# Minibinder mutations against a Herbiconiux GNAT superfamily N-acetyltransferase

Target sequence: MITLRTTTTDDPAFRELEAEQVADVMRRYSSDDPGPSVHGGLAAVVAEQSQGDGDARIPVGCIALSPLGEGRDGEAEIKRVYVRESARGQKVARRLLAAMEEIAREGGTRILKLEVGQMQPEAVALYTSEGWQRTDCYGYWKDEPLVICMMKRLDAFPAAAATA

Starting binder: NLLETFRRAAKYFTDGEARDRFIARFAEFERQLIEHRRRRREHGDNFDSDEERRAYQQEIAEIREQYAELYRMGEPYMDQ

Structure prediction before any mutation:
């Protein structure tokens, strides 16, 4: 059983998962540059797994929402999308994305952006299937040759236009 | 690991000349990438001249081209 919990980037569970994600990315790209911290982020969501009724909830995945900086009102960045190997194949990353897209929309974000590496083709495929499109790079990794930047507009209402 | 995927793909080439070209291009790609990352870490956006900035941007373009070519050459041997 996997449940999602909205929290902050200061949450110890998020911090632990963030450290794992950073280490995984550094290993994948043979890099010693961890990139910037998501300190002071707008929101975080942690996915937690339990074995059953009353059991401890174990963090298994995370996602963060960060501001894009001055002059970019209405835009925000998805960071730290990560799922522990033990929880993969259960659509956890897709659920984390959907939850954060809704949080961002409720907070007034109209455009989401993210940076993802070409050495993460499963992530690129996920984002593409969820309606993300390629865009010009913008962030800390903009000069990394293997980075792909993507964006998604949140002010579209494809399924519930009558209620928007 | 994508780099391991390229190494693995090289084993399945049946044309020796094509395999040697792939391996050589992969070695050059890896070298260029490591050197670029060292430079980015040391300089960031702080260049002494437009020539240095243009050379840096050309370096990025060349690495992207090498990656694209490696992917095309190795794709038939990569699992989906």
């Amino acid at each position: 059983m996997i449940t999602l919990r909205t929290t902050t980037t200061d949450d110890p569970a998020f911090r632990e998962l963030e450290a794992e994600q950073v280490a995984d990315v550094m290993r994948r790209y043979s890099s010693d540059d961890p990139g910037p911290s998501v300190h002071g982020g707008l929101a975080a969501v942690v996915a937690e797994q339990s074995q059953g009724d009353g059991d401890a909830r174990i963090p298994v995945g995370c996602i963060a929402l960060s501001p894009l900086g001055e002059g970019r009102d209405g835009e925000a960045e998805i960071k730290r999308v990560y799922v522990r190997e033990s929880a993969r194949g259960q659509k956890v990353a897709r659920r984390l994305l959907a939850a954060m897209e809704e949080i961002a929309r409720e907070g007034g974000t109209r455009i989401l952006k993210l940076e993802v590496g070409q050495m993460q083709p499963e992530a690129v495929a996920l984002y593409t299937s969820e309606g993300w499109q390629r865009t010009d790079c913008y962030g800390y990794w903009k000069d990394e040759p293997l980075v792909i930047c993507m964006m998604k507009r949140l002010d579209a209402f494809p399924a519930a236009a009558a209620t928007a | 690991n994508l780099l391991e995927t390229f190494r693995r793909a090289a084993k399945y080439f049946t044309d020796g000349e094509a395999r040697d070209r792939f391996i050589a291009r992969f070695a050059e790609f890896e070298r260029q990438l490591i050197e670029h990352r060292r430079r980015r870490r040391e300089h960031g956006d702080n260049f002494d001249s437009d020539e240095e900035r243009r050379a840096y941007q050309q370096e990025i373009a060349e690495i992207r081209e090498q990656y694209a070519e490696l992917y095309r050459m190795g794709e038939p041997y990569m699992d989906q």

All structures and binding outcomes here were predicted from computed models of the interface, and none was measured.

## The binder's N-terminus and helix 2

Predicted binding was reduced for the first mutant, Asn1Gln/Arg40Tyr. In the starting design, binder Asn1 only grazed target Arg27 and Arg28, while Arg40 in helix 2 formed a salt bridge with target Asp33 and packed against Trp141 and Asp143. The mutant could not be placed reliably on the target. Removing a positive charge beside acidic residues was a plausible cause, although the mutations were not separated.

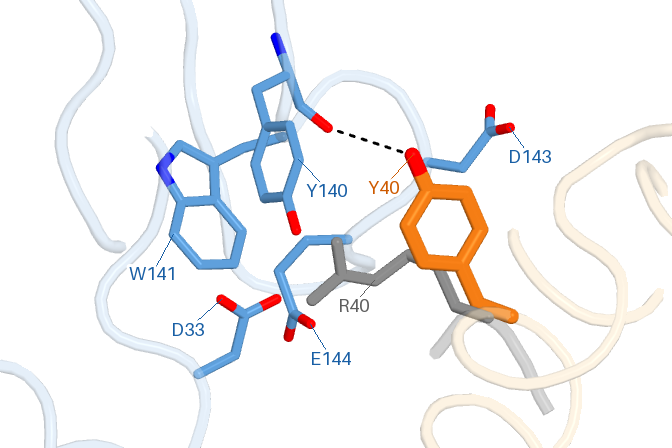
Arg40Tyr near target Asp33, Trp141, Asp143 and Glu144, with the old side chain gray, the new one orange and target residues blue. Throughout, dashed lines are the polar contacts of just the one model drawn; the text follows the consensus of the predictions, so the two can differ.

Glu35Ala was predicted to be beneficial and became the parent, the design on which further mutants were built. Neither residue at this helix 2 position touched the target consistently. Binder Arg40 exchanged its salt bridge to target Asp33 for contact with Glu144. Alanine favors helices and removes a negative charge, so the benefit may have been indirect.

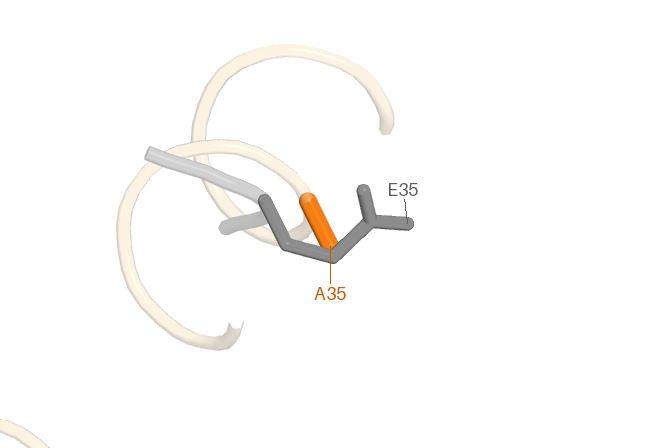
Glu35Ala, with no target residue close enough to draw.

## Around target Ser30, Met119 and Pro145

Leu2Val/Tyr67Phe left predicted binding essentially unchanged and was not kept. In binder helix 1, Val2 retained the backbone hydrogen bond to target Arg28 and the packing on Tyr29 and Met119, but no longer reached Leu146. In helix 3, Phe67 covered target Gln118, Met119 and Leu146 as tyrosine had. New packing of binder Phe29 on target Leu146, and binder Tyr71 on target Met119, may have compensated for the shorter valine.

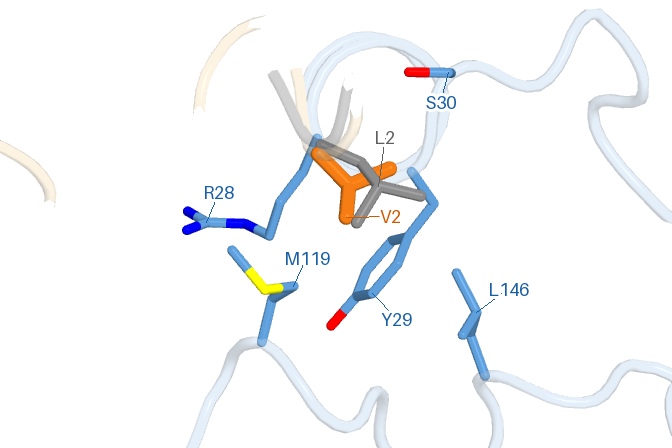
Leu2Val beside target Arg28, Tyr29, Met119 and Leu146.

The calculation strongly disfavored Arg40His/Gln57Lys/Arg64Gln. Binder Arg40 had formed a salt bridge with target Glu144, whereas the shorter, mostly neutral histidine only brushed Asp143. In helix 3, Lys57 gained a salt bridge to target Asp143 and Gln64 preserved arginine's contacts with Pro145, but binder Tyr56 lost its hydrogen bond to Asp143. The new charge pair apparently could not offset the losses, and the parent stayed.

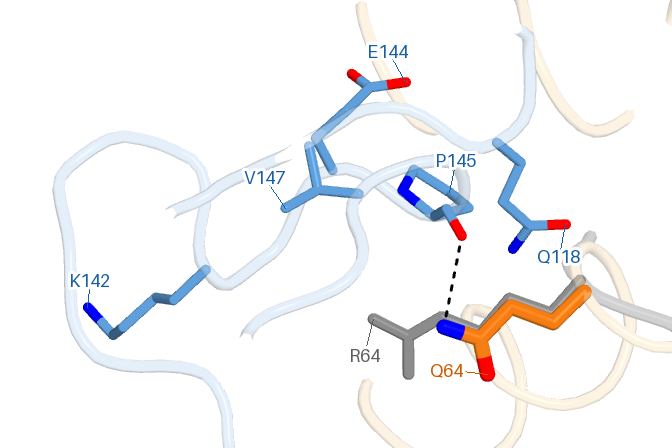
Arg64Gln near target Lys142, Glu144 and Pro145.

Leu3Thr/Leu33Val was predicted to be deleterious and was dropped. Binder Leu3 had packed on target Ser30 and hydrogen-bonded to it through the backbone, while Thr3 made no lasting contact. In helix 2, Val33 lost leucine's packing on target Pro145. The binder's Leu2 also lost its backbone bond to target Arg28, though helix 1 gained contacts with Ser30 and Met119. Both replacements are smaller, β-branched and less suited to helices, so either could have contributed.

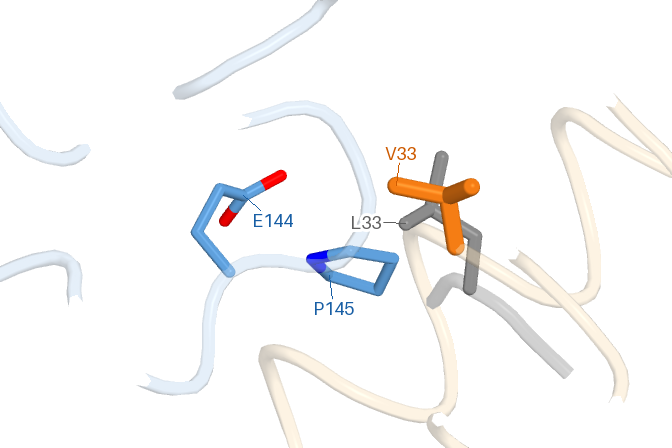
Leu33Val beside target Glu144 and Pro145.

With Leu2Phe/Tyr56Phe/Ile63Thr, predicted binding was greatly reduced, and the parent was retained. Binder Phe2 reproduced leucine's contacts, and Thr63 in helix 3 still lay against target Pro145. Phe56 packed on target Asp143 but lacked the hydroxyl to hydrogen-bond with it, and binder His36 lost its bond to that residue's backbone. Poorer polar pairing around Asp143 was one possible explanation.

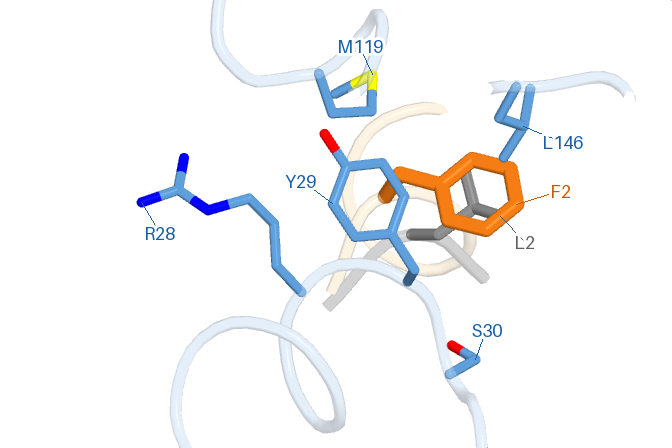
Leu2Phe beside target Arg28, Tyr29, Met119 and Leu146.

Asp48Gly/Tyr67Phe was disfavored by the calculation and set aside. Binder position 48, in a loop, had no stable target contact before or after, and Phe67 kept all of tyrosine's packing partners. Binder Asn1 lost a hydrogen bond to target Ser30, while binder Phe29 gained contact with target Leu146. Glycine may have loosened the loop, but the contacts gave no clear explanation.

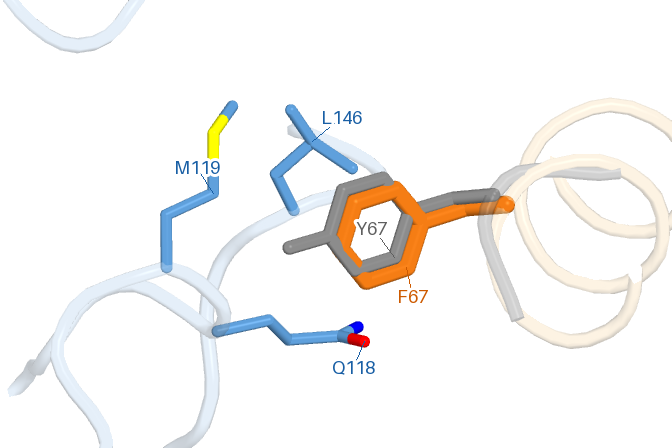
Tyr67Phe against target Gln118, Met119 and Leu146.

Predicted binding improved with Leu3Phe/Arg25Leu, which became the new parent. Binder Phe3 still packed on target Ser30, although the backbone hydrogen bond was gone, and position 25 in helix 2 remained out of contact. Binder Arg40 moved from target Glu144 to a salt bridge with Asp33 and a hydrogen bond to the Tyr140 backbone. The broader aromatic surface may have helped, but neither mutation was tested alone.

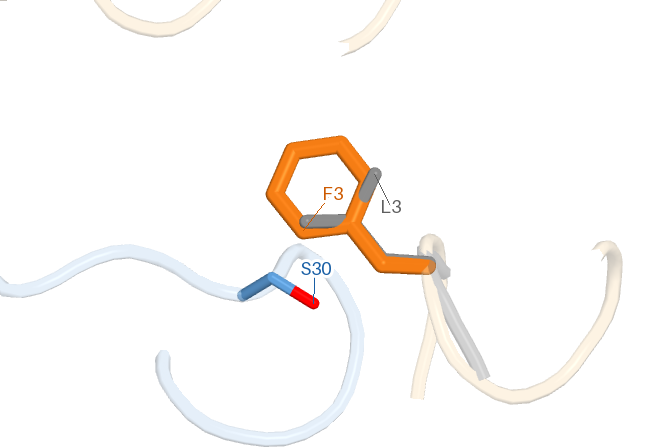
Leu3Phe beside target Ser30.

The calculation favored Phe26Leu/Arg54Ala/Tyr67Phe, and all three mutations were carried forward. Binder positions 26 (helix 2) and 54 (helix 3) made no regular target contact in either form, and Phe67 kept the same partners. Binder Arg40 left target Asp33, Tyr140 and Trp141, returning to Glu144 and bonding to the Asp143 backbone. Since Tyr67Phe had also appeared in neutral and deleterious mutants, the gain could not be assigned to it.

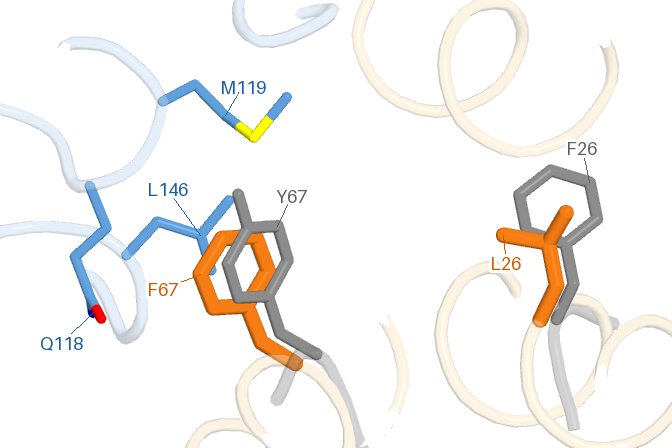
Tyr67Phe and Phe26Leu, shown with target Gln118, Met119 and Leu146.

## The binder's chain ends and the target's Arg28–Ser30 segment

Asn1Asp/Met78Phe was predicted to be beneficial and took over as parent. Binder Asp1 kept asparagine's hydrogen bond to target Ser30 but not its packing. Near the end of helix 3, Phe78 reached target Met119, which methionine had not consistently done. Aromatic rings pack well against methionine, making this a plausible source of the gain.

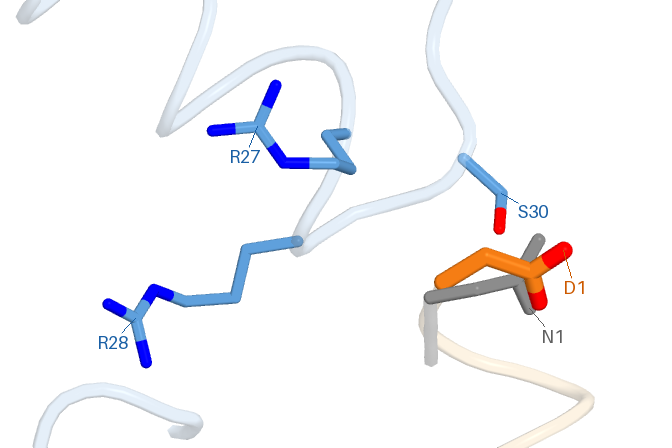
Asn1Asp near target Arg27, Arg28 and Ser30.

Arg37Lys sharply reduced predicted binding and was discarded. From binder helix 2, arginine had hydrogen-bonded to the backbone of target Tyr29 and Ser30 while forming a salt bridge with Glu144. Lysine kept only the salt bridge. Binder Leu2 also lost its bond to target Ser30, and Arg40 its contacts with target Asp143. Charge alone seemed insufficient: arginine's broad guanidinium group could engage two separate target segments at once.

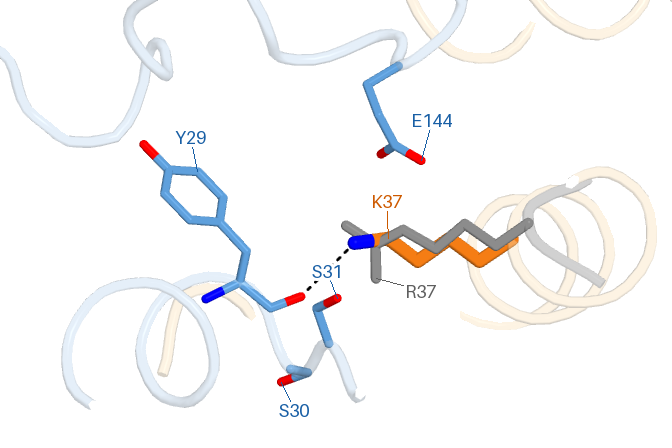
Arg37Lys near target Tyr29, Ser30 and Glu144.

Asp1Gly was predicted to be neutral, so the parent kept aspartate. Binder Gly1 lost the hydrogen bond to target Ser30 and only skimmed that area, and binder Arg41 stopped packing on target Asp33. The side chain at position 1 therefore appeared to matter little, which pointed indirectly to Phe78 as the source of the earlier gain.

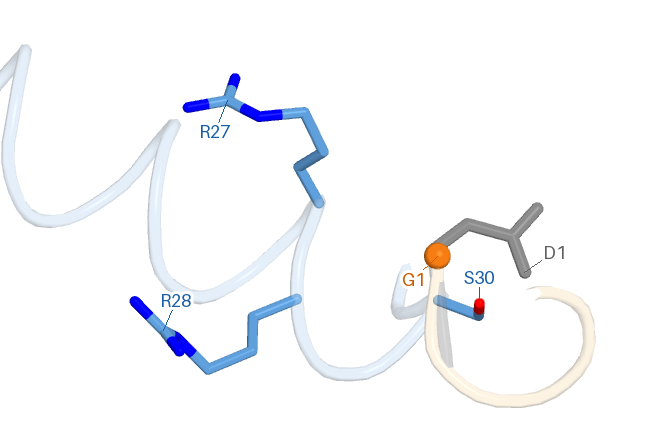
Asp1Gly near target Arg27, Arg28 and Ser30.

Leu2Asn/Tyr56Phe was strongly disfavored by the calculation and went no further. Binder Asn2 contacted only target Ser30, giving up leucine's packing on Tyr29, Met119 and Leu146 and the backbone bond to Arg28. Binder Phe56 again lacked the hydrogen bond to target Asp143. A polar side chain probably suited the hydrophobic site at position 2 poorly, but either mutation could have been costly.

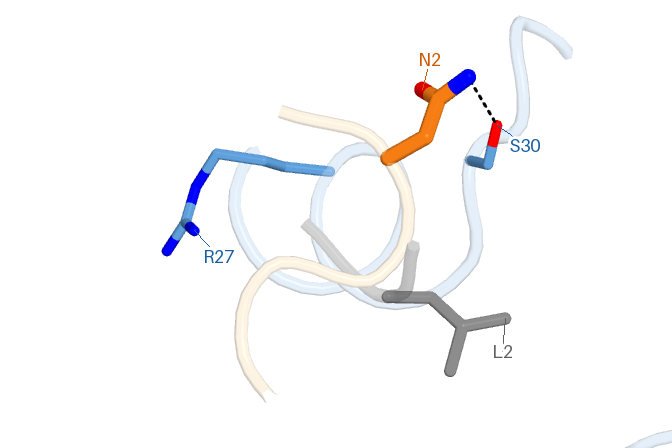
Leu2Asn near target Arg27 and Ser30, with the old binder laid onto the new pose.

For Leu2Val/Arg37Trp, predicted binding was much reduced, and the parent stood. Binder Val2 lost contact with target Tyr29 and Ser30. Binder Trp37 packed on target Tyr29 and Glu144 and hydrogen-bonded to the latter, but made neither arginine's salt bridge nor its backbone bonds. Binder Arg40 lost contacts as well. Leu2Val had been tolerated in an earlier pairing, so tryptophan was the likelier cause.

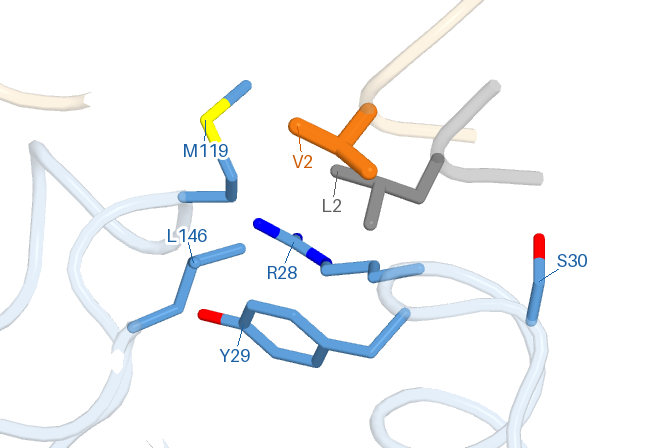
Leu2Val beside target Arg28, Tyr29, Ser30, Met119 and Leu146.

## Helices 1 and 3 at target Met119 and Leu146

Phe6Thr was predicted to be highly deleterious and was not adopted. Phe6, in binder helix 1, had only marginal contact with target Met119, and threonine had no consistent contact. Yet binder Tyr71 and Phe78 both came off Met119, and Leu2 lost its bond to target Ser30, despite some gains at target Pro145. The ring probably supported the binder's own packing, holding these residues in position.

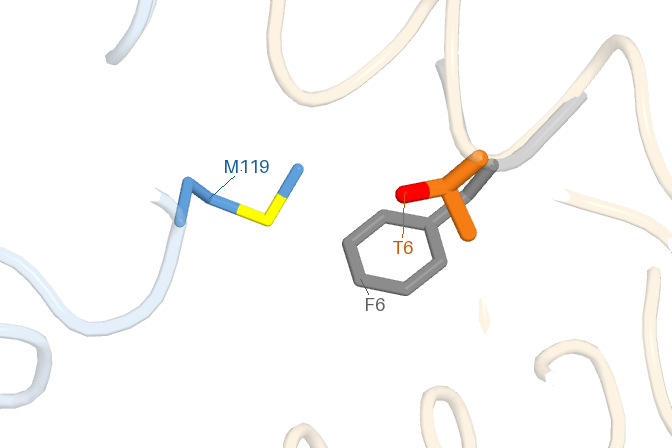
Phe6Thr near target Met119.

Arg64Ile/Phe67Leu greatly reduced predicted binding, leaving the parent in place. Binder Ile64 packed on target Pro145 as arginine had, but Leu67 retained only target Gln118 and Met119, missing Leu146. Binder Leu2 also lost target Tyr29, Ser30 and Leu146. The smaller side chain at 67 may have underfilled this hydrophobic cluster, though a cost from Ile64 could not be excluded.

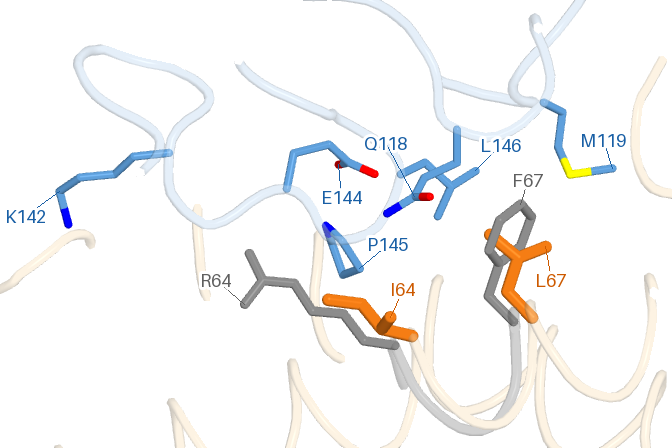
Phe67Leu and Arg64Ile near target Gln118, Met119, Pro145 and Leu146.

The calculation heavily disfavored Arg37Trp/Gln57Lys/Arg64Ile, which was also dropped. No reliable binding mode emerged, so new contacts could not be read. The mutant lacked binder Arg37, which had linked target Tyr29 and Ser30 to Glu144. That fitted the other replacements at 37, but the two helix 3 mutations had also appeared only in disfavored mutants.

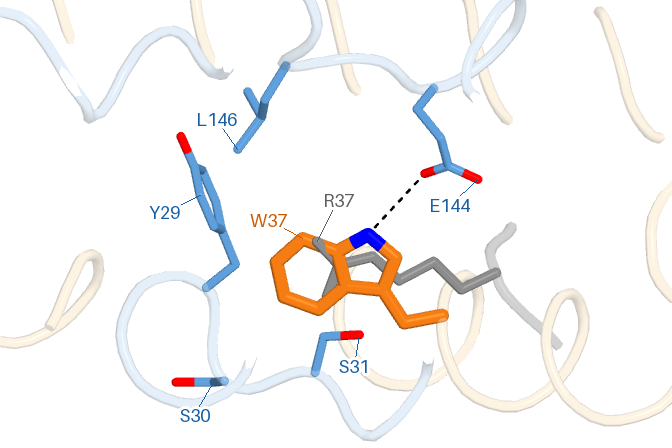
Arg37Trp near target Tyr29, Ser30, Glu144 and Leu146.

## The whole interface

The best design carried Asn1Asp/Leu3Phe/Arg25Leu/Phe26Leu/Glu35Ala/Arg54Ala/Tyr67Phe/Met78Phe. Its predicted binding was greatly improved over the start, and its interface was modeled with confidence.

Final sequence: DLFETFRRAAKYFTDGEARDRFIALLAEFERQLIAHRRRRREHGDNFDSDEERAAYQQEIAEIREQFAELYRMGEPYFDQ

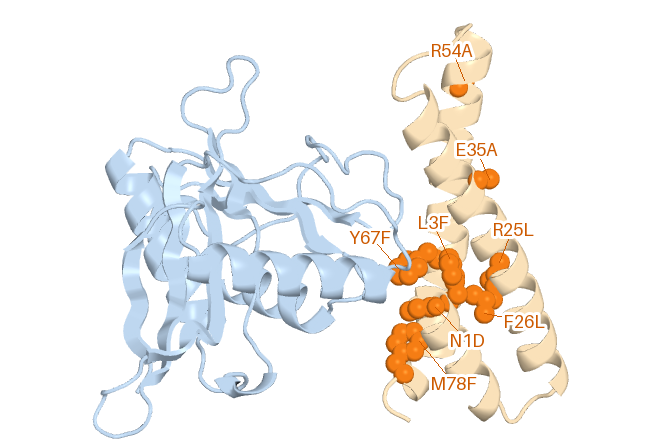
The final complex, with the target pale blue, the binder pale orange and side chains that differ from the start as orange spheres.

The predictions favored hydrophobic coverage of target Met119 and Leu146: leucine at binder position 2, an aromatic ring at 67, and Phe29, Tyr71 and Phe78 around them, apparently supported by Phe6. Binder Leu33 and Ile63 covered target Pro145. Position 1 tolerated the loss of its side chain.

At the target's acidic loops, the predictions favored arginine at binder position 37, bonding to both Glu144 and the Tyr29–Ser30 backbone. The best design also kept binder Arg40 at target Glu144, His36 and Tyr56 hydrogen-bonded to target Asp143, and salt bridges from binder Arg41 to target Asp32 and binder Asp45 to target Lys142.

The clearest changes to avoid were Arg37Lys and Phe6Thr, each strongly disfavored on its own. Replacing Arg40, removing the Tyr56 hydroxyl, making position 2 polar and shrinking 33 or 67 were also disfavored, but only in combination with other mutations.